User: Which surface of the target, a single-stranded DNA-binding protein from Neoptera, does this nanobody cover?

Expert: Mostly β-strands and a few adjoining loops, where hydrophobic and aromatic side chains mix with charged ones. All structures and binding outcomes here are computed predictions, not measurements.

User: The target sequence is: MKVSFLFIGLNHVTLLGRVGGDPQKRGSEDHPVVLFTLATHTNHKYSSGEFIQKTDWHKICVFKPKLRDCVYNYLKKGQRILVNGRISYNEFKDAEERNILTTTIIADNIIFFQ

The starting nanobody is: EVQLVESGGGTVQPGGSLRLSCEVSGTTYLILSMGWDRQAPGKQRELVATITLDGSTDYADSVKGRFAISRDKDKNTVYLEMNNLKPEDTAVYYCDVSLLNLGTLEERHSWGQGTQVTVSS

The two are predicted to dock like this:
């Protein structure tokens, strides 16, 4: 009987951006989660000299108790942070058997900037 | 509409094992947690085990070390492996899910119809 490490992957996401709205607390008293969005920006410069800026909005979920409480009590809209975490894909079938894919970032660590 | 399909209950002798499963379908809500409650005759319903979206697990003290909860995200299915079953584990076991709409932040909590587990000699 073997455990094969060849099936263990790495799932690590690092995002540096600005908080899109004040964090919201959800879930039960026993298993709460804190949620917020994080904006990151990328620019493309075309040969014409034209810039196109793309803003991506990432959904961040914080489950770890100490980090969750810190985020809920202190994090504010517009604040710059670095989030280390992992990406979670959640797929559902609705009543019409359509696949619905959602993505969230489960935060492991957050660094606050002034 | 959210649908919960439970299976795996039955009758076993003390020391035996059972595996419960619950498949969640019919919603675009994010599943924040999945778990199992149980209710024995004449007793209040109690939480048995929970697994949250981040993979964290929590167990009632009476089942720690004997029960294991796990989740298959591809099928939105939660499992409860029940080992070393005792007569006091006899109860109706209910699948229990917490859901969140990421757009509206509306929360829902849903329970299944229950599956009977009986441990008798």
């Amino acid at each position: 009987m073997k455990v094969s490490f060849l099936f263990i992957g790495l799932n690590h996401v690092t995002l540096l951006g600005r908080v899109g709205g004040d964090p919201q607390k959800r879930g039960s008293e026993d298993h709460p989660v804190v949620l917020f969005t994080l904006a990151t920006h990328t620019n493309h410069k075309y040969s014409s000299g034209e810039f196109i800026q793309k803003t991506d909005w990432h959904k961040i979920c914080v489950f770890k108790p100490k980090l969750r409480d810190c985020v809920y009590n202190y994090l504010k809209k517009g604040q710059r942070i670095l989030v280390n975490g992992r990406i979670s894909y959640n797929e559902f079938k609705d009543a019409e058997e359509r696949n619905i894919l959602t993505t969230t970032i489960i935060a492991d660590n957050i660094i606050f900037f002034q | 509409e959210v649908q919960l399909v439970e299976s795996g209950g039955g009758t076993v002798q003390p020391g035996g094992s059972l595996r419960l499963s619950c498949e969640v379908s019919g919603t675009t809500y994010l599943i924040l947690s999945m778990g199992w409650d149980r209710q024995a005759p004449g007793k209040q319903r109690e939480l048995v085990a929970t697994i949250t979206l981040d993979g964290s697990t929590d167990y009632a003290d009476s089942v720690k070390g004997r029960f294991a909860i796990s989740r298959d995200k591809d099928k939105n299915t939660v499992y409860l492996e029940m080992n070393n079953l005792k007569p006091e584990d006899t109860a109706v076991y209910y699948c229990d899910v917490s859901l969140l709409n990421l757009g509206t932040l509306e929360e829902r909590h849903s329970w299944g119809q229950g599956t009977q587990v009986t441990v008798s000699s």

Numbering is sequential along each chain, with no antibody scheme. Each step edits the nanobody and is compared with the running best.

Take Leu100→Val + Leu105→Phe in CDR3. Leu100 rests on target Arg26 and Leu35, while Leu105 touches target Gln24 and Arg26, hydrogen-bonding to the latter through its backbone. What happens?

Expert: Predicted binding is stronger, and both edits enter the running best. Val100 retains only target Leu35. Phe105 keeps Gln24 and the hydrogen bond, and trades packing against Arg26 for target Leu35 and Phe36. Binder Leu102 also gains a backbone hydrogen bond to target Lys59. The ring plausibly covers this hydrophobic patch better, though neither edit is tested alone.

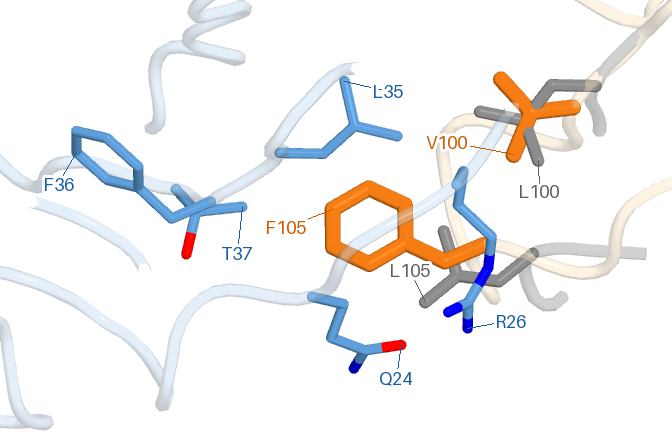
Leu100→Val + Leu105→Phe near target Gln24, Arg26, Leu35 and Phe36, with old side chains gray, new ones orange and target residues blue. Here and below, any dashes link polar atoms that lie close in one sampled model; the text goes by what most predictions agree on, which may be fewer bonds.

User: What about Leu53→Trp + Asp54→Gly in CDR2? Both old residues lie against target Phe63, and Asp54 also touches target Ile106 and makes a backbone hydrogen bond to Arg86.

Expert: The variant is far inferior by the score, with no reliable binding arrangement. Tryptophan may crowd Phe63, or glycine may loosen the loop and give up packing.

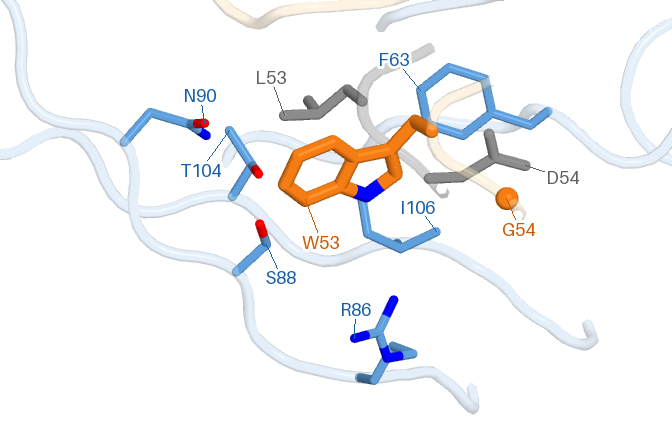
Leu53→Trp + Asp54→Gly near target Phe63, Arg86 and Ile106.

User: Next is Val100→Glu + Glu107→Gln in CDR3. Val100 touches target Leu35; Glu107 lies along target Arg26 and hydrogen-bonds to the backbone of Gly27.

Expert: Predicted binding is much weaker, and the nanobody's placement becomes uncertain. A charge against leucine could be costly, as could losing the acid beside Arg26.

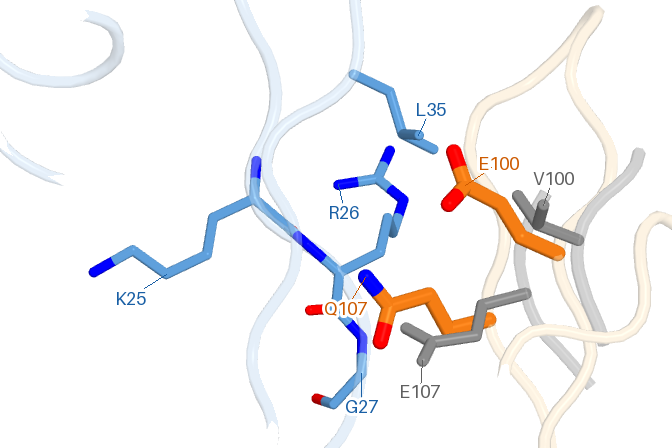
Val100→Glu + Glu107→Gln overlaid on the earlier pose, near target Arg26, Gly27 and Leu35.

User: And Leu53→Ser + Leu102→Phe? Leu53 meets target Phe63, while Leu102 hydrogen-bonds to target Lys59 and rests against it and Thr104.

Expert: By the score, this is far inferior, and no dependable complex emerges. Small, polar serine would cover Phe63 poorly, but this pair cannot separate the two edits.

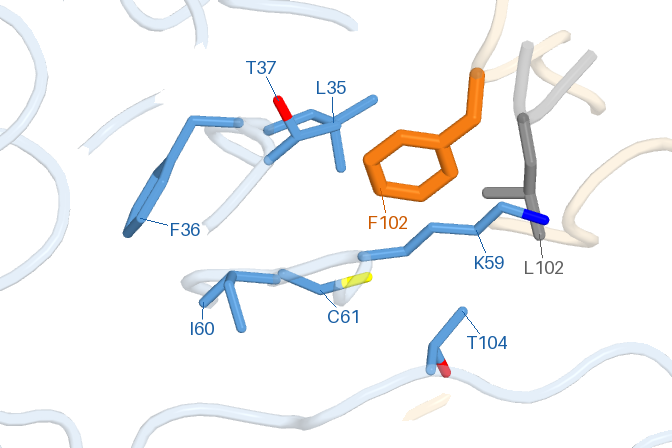
Leu102→Phe near target Leu35, Lys59, Cys61 and Thr104.

User: Consider Thr50→Glu + Phe105→Gly. Thr50, in CDR2, touches target His31, and Phe105 covers target Gln24, Leu35 and Phe36.

Expert: Much weaker binding is predicted, without a trustworthy pose. Removing the ring presumably uncovers the hydrophobic patch, and the longer, charged glutamate may fit badly by His31.

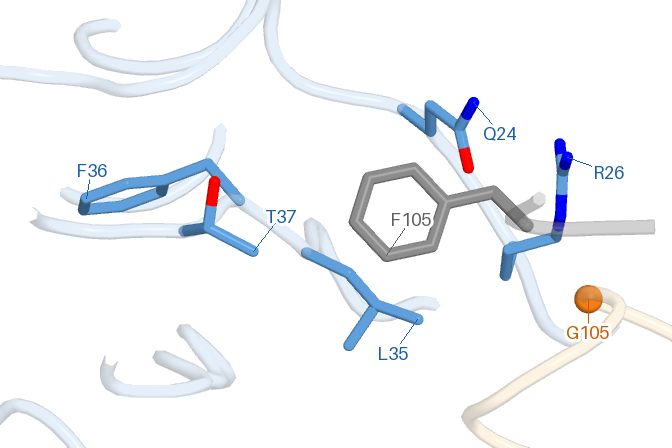
Phe105→Gly near target Gln24, Leu35 and Phe36.

User: How does Leu32→His + Asp54→Asn fare? Leu32, in CDR1, contacts target Val33, and Asp54 sits by target Phe63, Arg86 and Ile106.

Expert: It is far inferior by the score, and the docking is unresolved. Histidine may be too polar for Val33, while asparagine removes a charge that could complement Arg86.

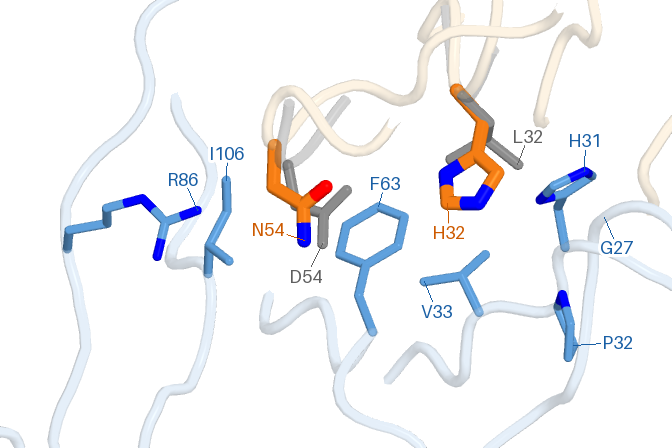
Leu32→His + Asp54→Asn overlaid on the earlier pose, near target Val33, Phe63 and Arg86.

User: What of Leu30→Ile + Asp58→Glu? Leu30, in CDR1, touches target Asn90 and Thr104; Asp58, in CDR2, hydrogen-bonds to target His31.

Expert: Predicted binding is much weaker, with no settled pose. Both edits preserve chemical character, so geometry may matter: isoleucine branches nearer the backbone, and glutamate could overshoot His31.

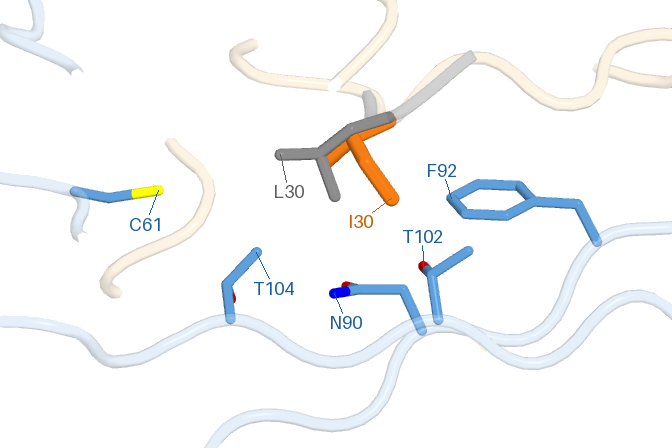
Leu30→Ile near target Asn90, Phe92 and Thr104.

User: Suppose Asp54→Glu comes alone, at the position contacting target Phe63, Arg86 and Ile106?

Expert: The result is inferior by the score and lacks a reliable pose. Since the charge is unchanged, aspartate's shorter length probably suits this spot.

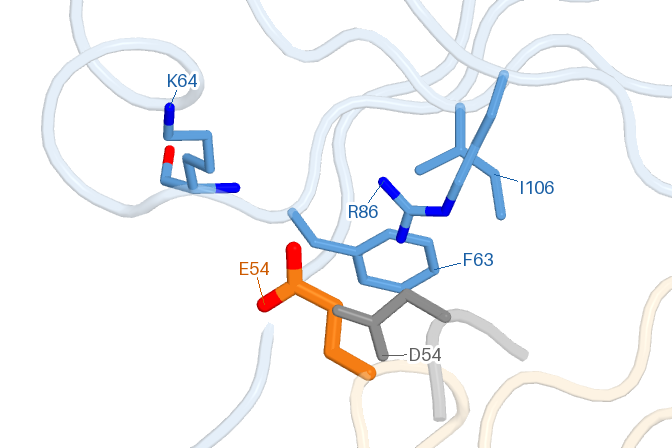
Asp54→Glu near target Phe63, Arg86 and Ile106.

User: Then Leu32→Ile, where the leucine leans on target Val33?

Expert: Predicted binding is stronger, so Ile32 joins the running best. It keeps Val33 and adds target Arg26, which binder Val100 also touches now, although binder Thr52 loses target His31. The different branching seems to fit between Val33 and the arginine's hydrocarbon stem.

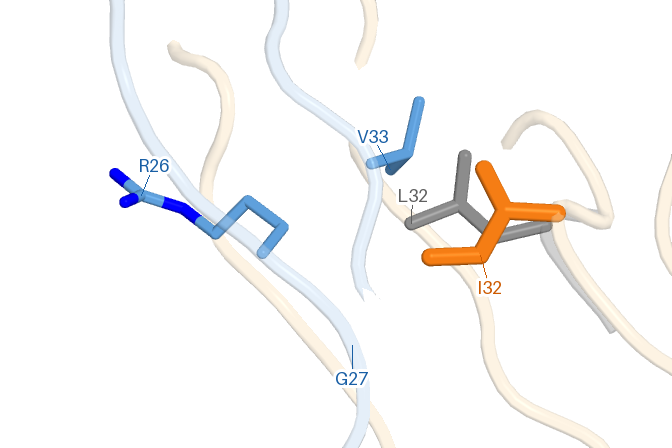
Leu32→Ile near target Arg26, Gly27 and Val33.

User: What follows from Tyr29→His + Leu30→Phe in CDR1? Tyr29 only grazes target Phe92, and Leu30 contacts target Asn90.

Expert: A far inferior design by the score, with no credible placement. Phenylalanine may be too bulky beside Asn90, though the histidine could contribute.

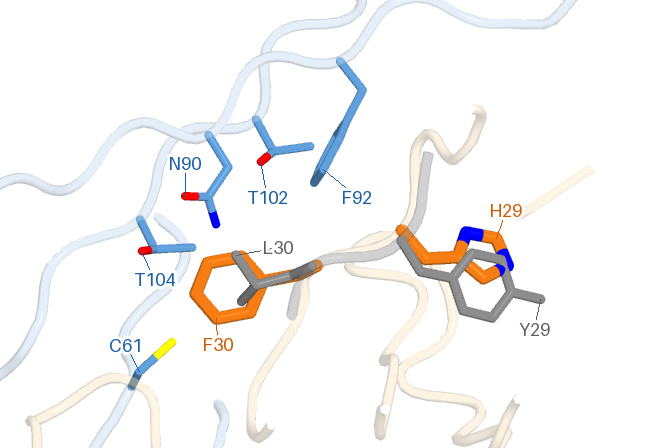
Tyr29→His + Leu30→Phe near target Asn90, Phe92 and Thr104.

User: And Gly26→Asp? This CDR1 glycine just brushes target Lys93.

Expert: Binding is predicted to be weaker. Aspartate also makes only glancing contact with Lys93, and binder Thr28 loses target Asp94. Repulsion from that acid is conceivable, but the contacts don't establish a cause.

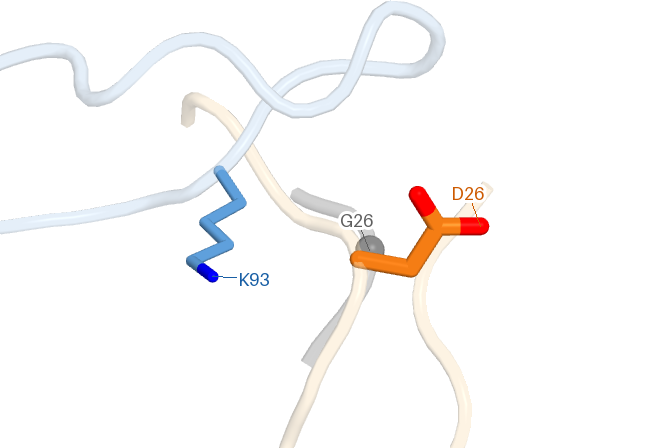
Gly26→Asp beside target Lys93.

User: Take Leu30→Val + Phe105→Leu. Leu30 touches target Asn90, and Phe105 spans target Gln24, Leu35 and Phe36.

Expert: This pair is far inferior by the score. Val30 only skims target Asn90 and Thr102. Leu105 keeps Gln24 and the backbone bond to target Arg26 but misses Leu35 and Phe36. Hydrogen bonds to target Ser88 and Lys59 also disappear, despite some new CDR1 packing. Both smaller side chains probably leave space unfilled.

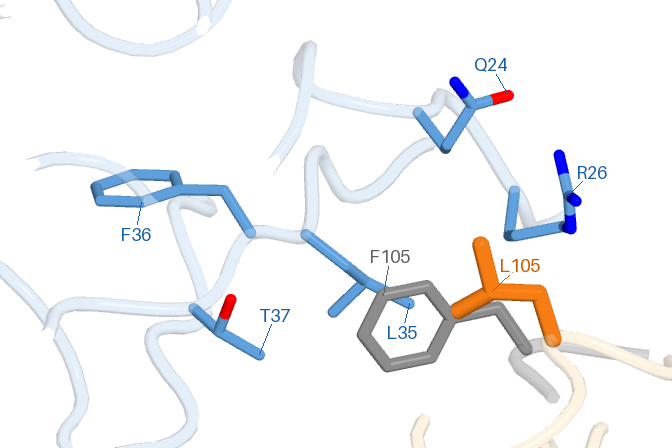
Phe105→Leu near target Gln24, Arg26, Leu35 and Phe36.

User: What does Thr52→Lys do in CDR2, where threonine sits against target Phe63?

Expert: It makes predicted binding much weaker and leaves the pose undetermined. A long, charged side chain likely cannot fit where compact threonine meets the ring.

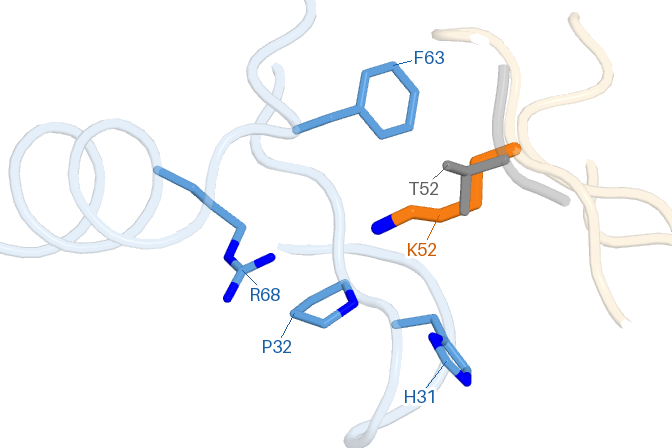
Thr52→Lys near target His31, Phe63 and Arg68.

User: How about Tyr29→Leu + Leu102→Phe? Tyr29 lightly touches target Phe92; Leu102 contacts target Lys59, Thr102 and Thr104.

Expert: The score is essentially unchanged, so neither edit is kept. Leu29 has no consistent contact. Phe102 gives up the threonines and the backbone hydrogen bond, but touches target Leu35, Phe36, Thr37, Lys59 and Cys61, apparently an even trade. That tolerance casts suspicion on Leu53→Ser in the earlier pairing, although the background differs.

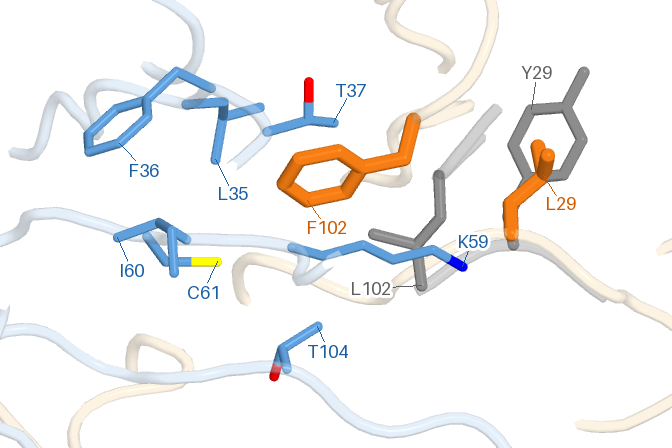
Tyr29→Leu + Leu102→Phe with target Leu35, Phe36, Lys59 and Cys61.

User: And Asp54→Phe + Leu102→Thr? Asp54 adjoins target Phe63, Arg86 and Ile106, while Leu102 lies on target Lys59, Thr102 and Thr104.

Expert: Far weaker binding is predicted, with no convincing complex. A ring may overfill a site where even glutamate fares poorly, and threonine offers less hydrophobic surface than leucine.

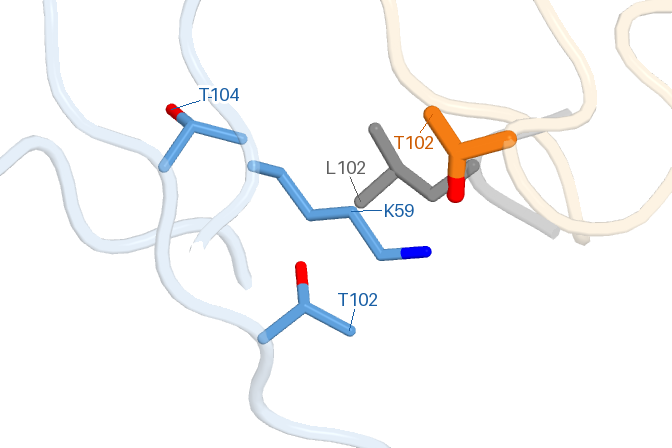
Leu102→Thr overlaid on the earlier pose, near target Lys59, Thr102 and Thr104.

User: Next comes Thr28→Ser + Ser98→Arg. Thr28, in CDR1, touches target Asp94, whereas Ser98, in CDR3, has no lasting target contact.

Expert: The design is superior by the score, and both edits pass into the running best. Binder Ser28 merely grazes target Ile100, but Arg98 reaches target Gly27 and Ser28, and binder Ile31 gains target Phe92. Arginine's reach may extend the interface, though the gain belongs to the pair.

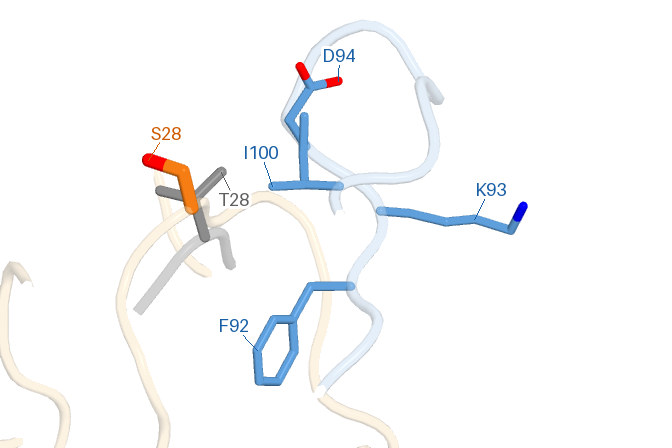
Thr28→Ser near target Phe92, Asp94 and Ile100.

User: What about Val100→Pro, where valine contacts target Arg26 and Leu35?

Expert: Predicted binding is much weaker, and no pose stands out. Proline restricts the backbone and removes its amide hydrogen, which could distort CDR3.

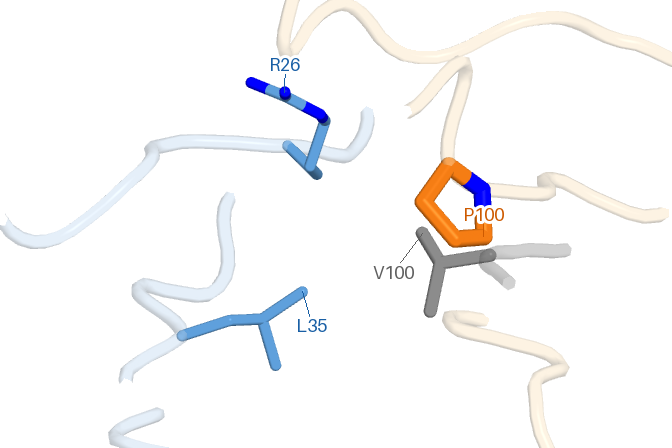
Val100→Pro overlaid on the earlier pose, near target Arg26 and Leu35.

User: And Ile32→Asp, where isoleucine touches target Arg26 and Val33?

Expert: By the score it is far inferior, with no dependable docking. Despite the nearby arginine, this site seems to favor hydrophobic packing over an opposite charge.

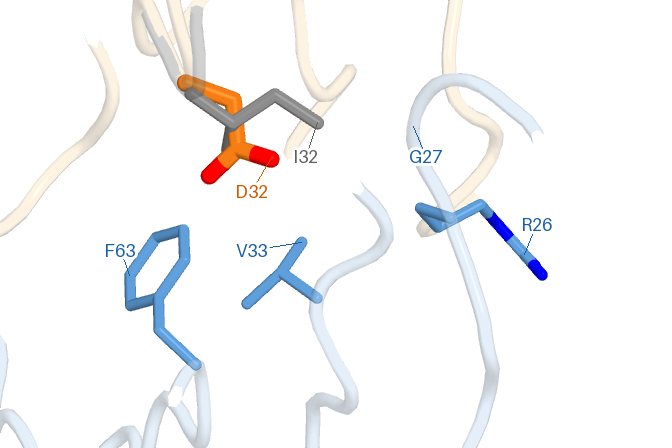
Ile32→Asp overlaid on the earlier pose, near target Arg26 and Val33.

User: What happens with Gly26→His? The glycine now shares a backbone-to-backbone hydrogen bond with target Lys93.

Expert: Predicted binding stays about level, so glycine remains. Histidine keeps that bond and adds target Asp94 and Ala95 without evident benefit. There appears to be room here, so aspartate's setback probably isn't about size.

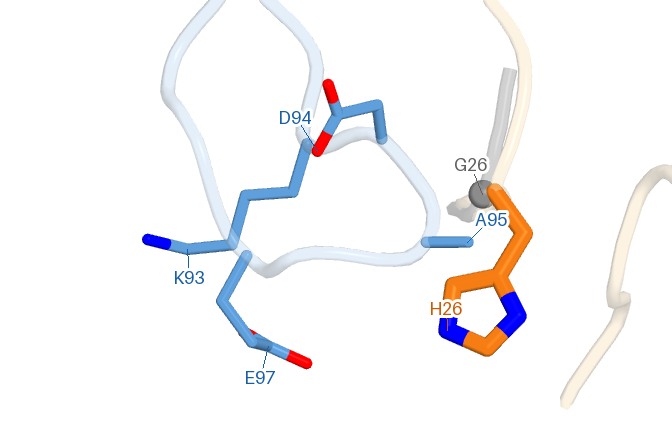
Gly26→His near target Lys93, Asp94 and Ala95.

User: Which design is best overall?

Expert: The one carrying Thr28→Ser + Leu32→Ile + Ser98→Arg + Leu100→Val + Leu105→Phe. Its predicted binding is much stronger than the start's, and its modelled interface is moderately confident.

Its sequence is: EVQLVESGGGTVQPGGSLRLSCEVSGTSYLIISMGWDRQAPGKQRELVATITLDGSTDYADSVKGRFAISRDKDKNTVYLEMNNLKPEDTAVYYCDVRLVNLGTFEERHSWGQGTQVTVSS

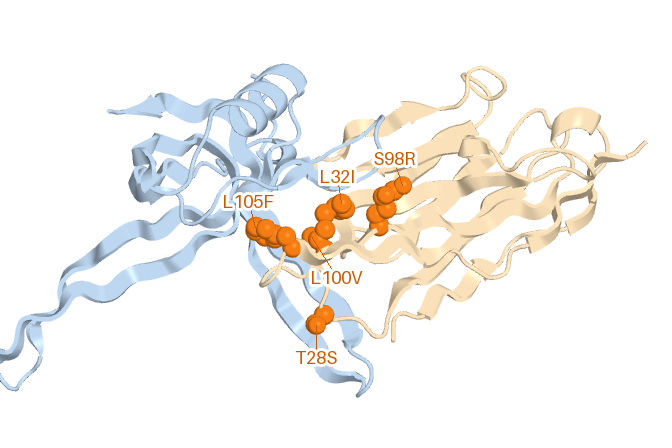
The final complex, with the target pale blue, the binder pale orange and side chains that differ from the start as orange spheres.

User: So what does this target want from a binder?

Expert: The predictions favor hydrophobic cover around target Arg26, Val33, Leu35 and Phe36: isoleucine at binder position 32, valine at 100 and an aromatic ring at 105. Binder 102 appears to accept leucine or phenylalanine by target Lys59. Around target Phe63, they favor retaining compact Thr52, hydrophobic Leu53 and short, acidic Asp54.

At the edges, the best design keeps Leu30 on target Asn90, Thr50 and Asp58 on His31, and Glu107 on Arg26, and adds Arg98 by Gly27. Evidence for these, and for Val100, Leu53 and Phe105, rests largely on paired edits.

Single edits argue against aspartate at binder 26 or 32, lysine at 52, glutamate at 54 and proline at 100. Extra contacts alone do not ensure stronger predicted binding.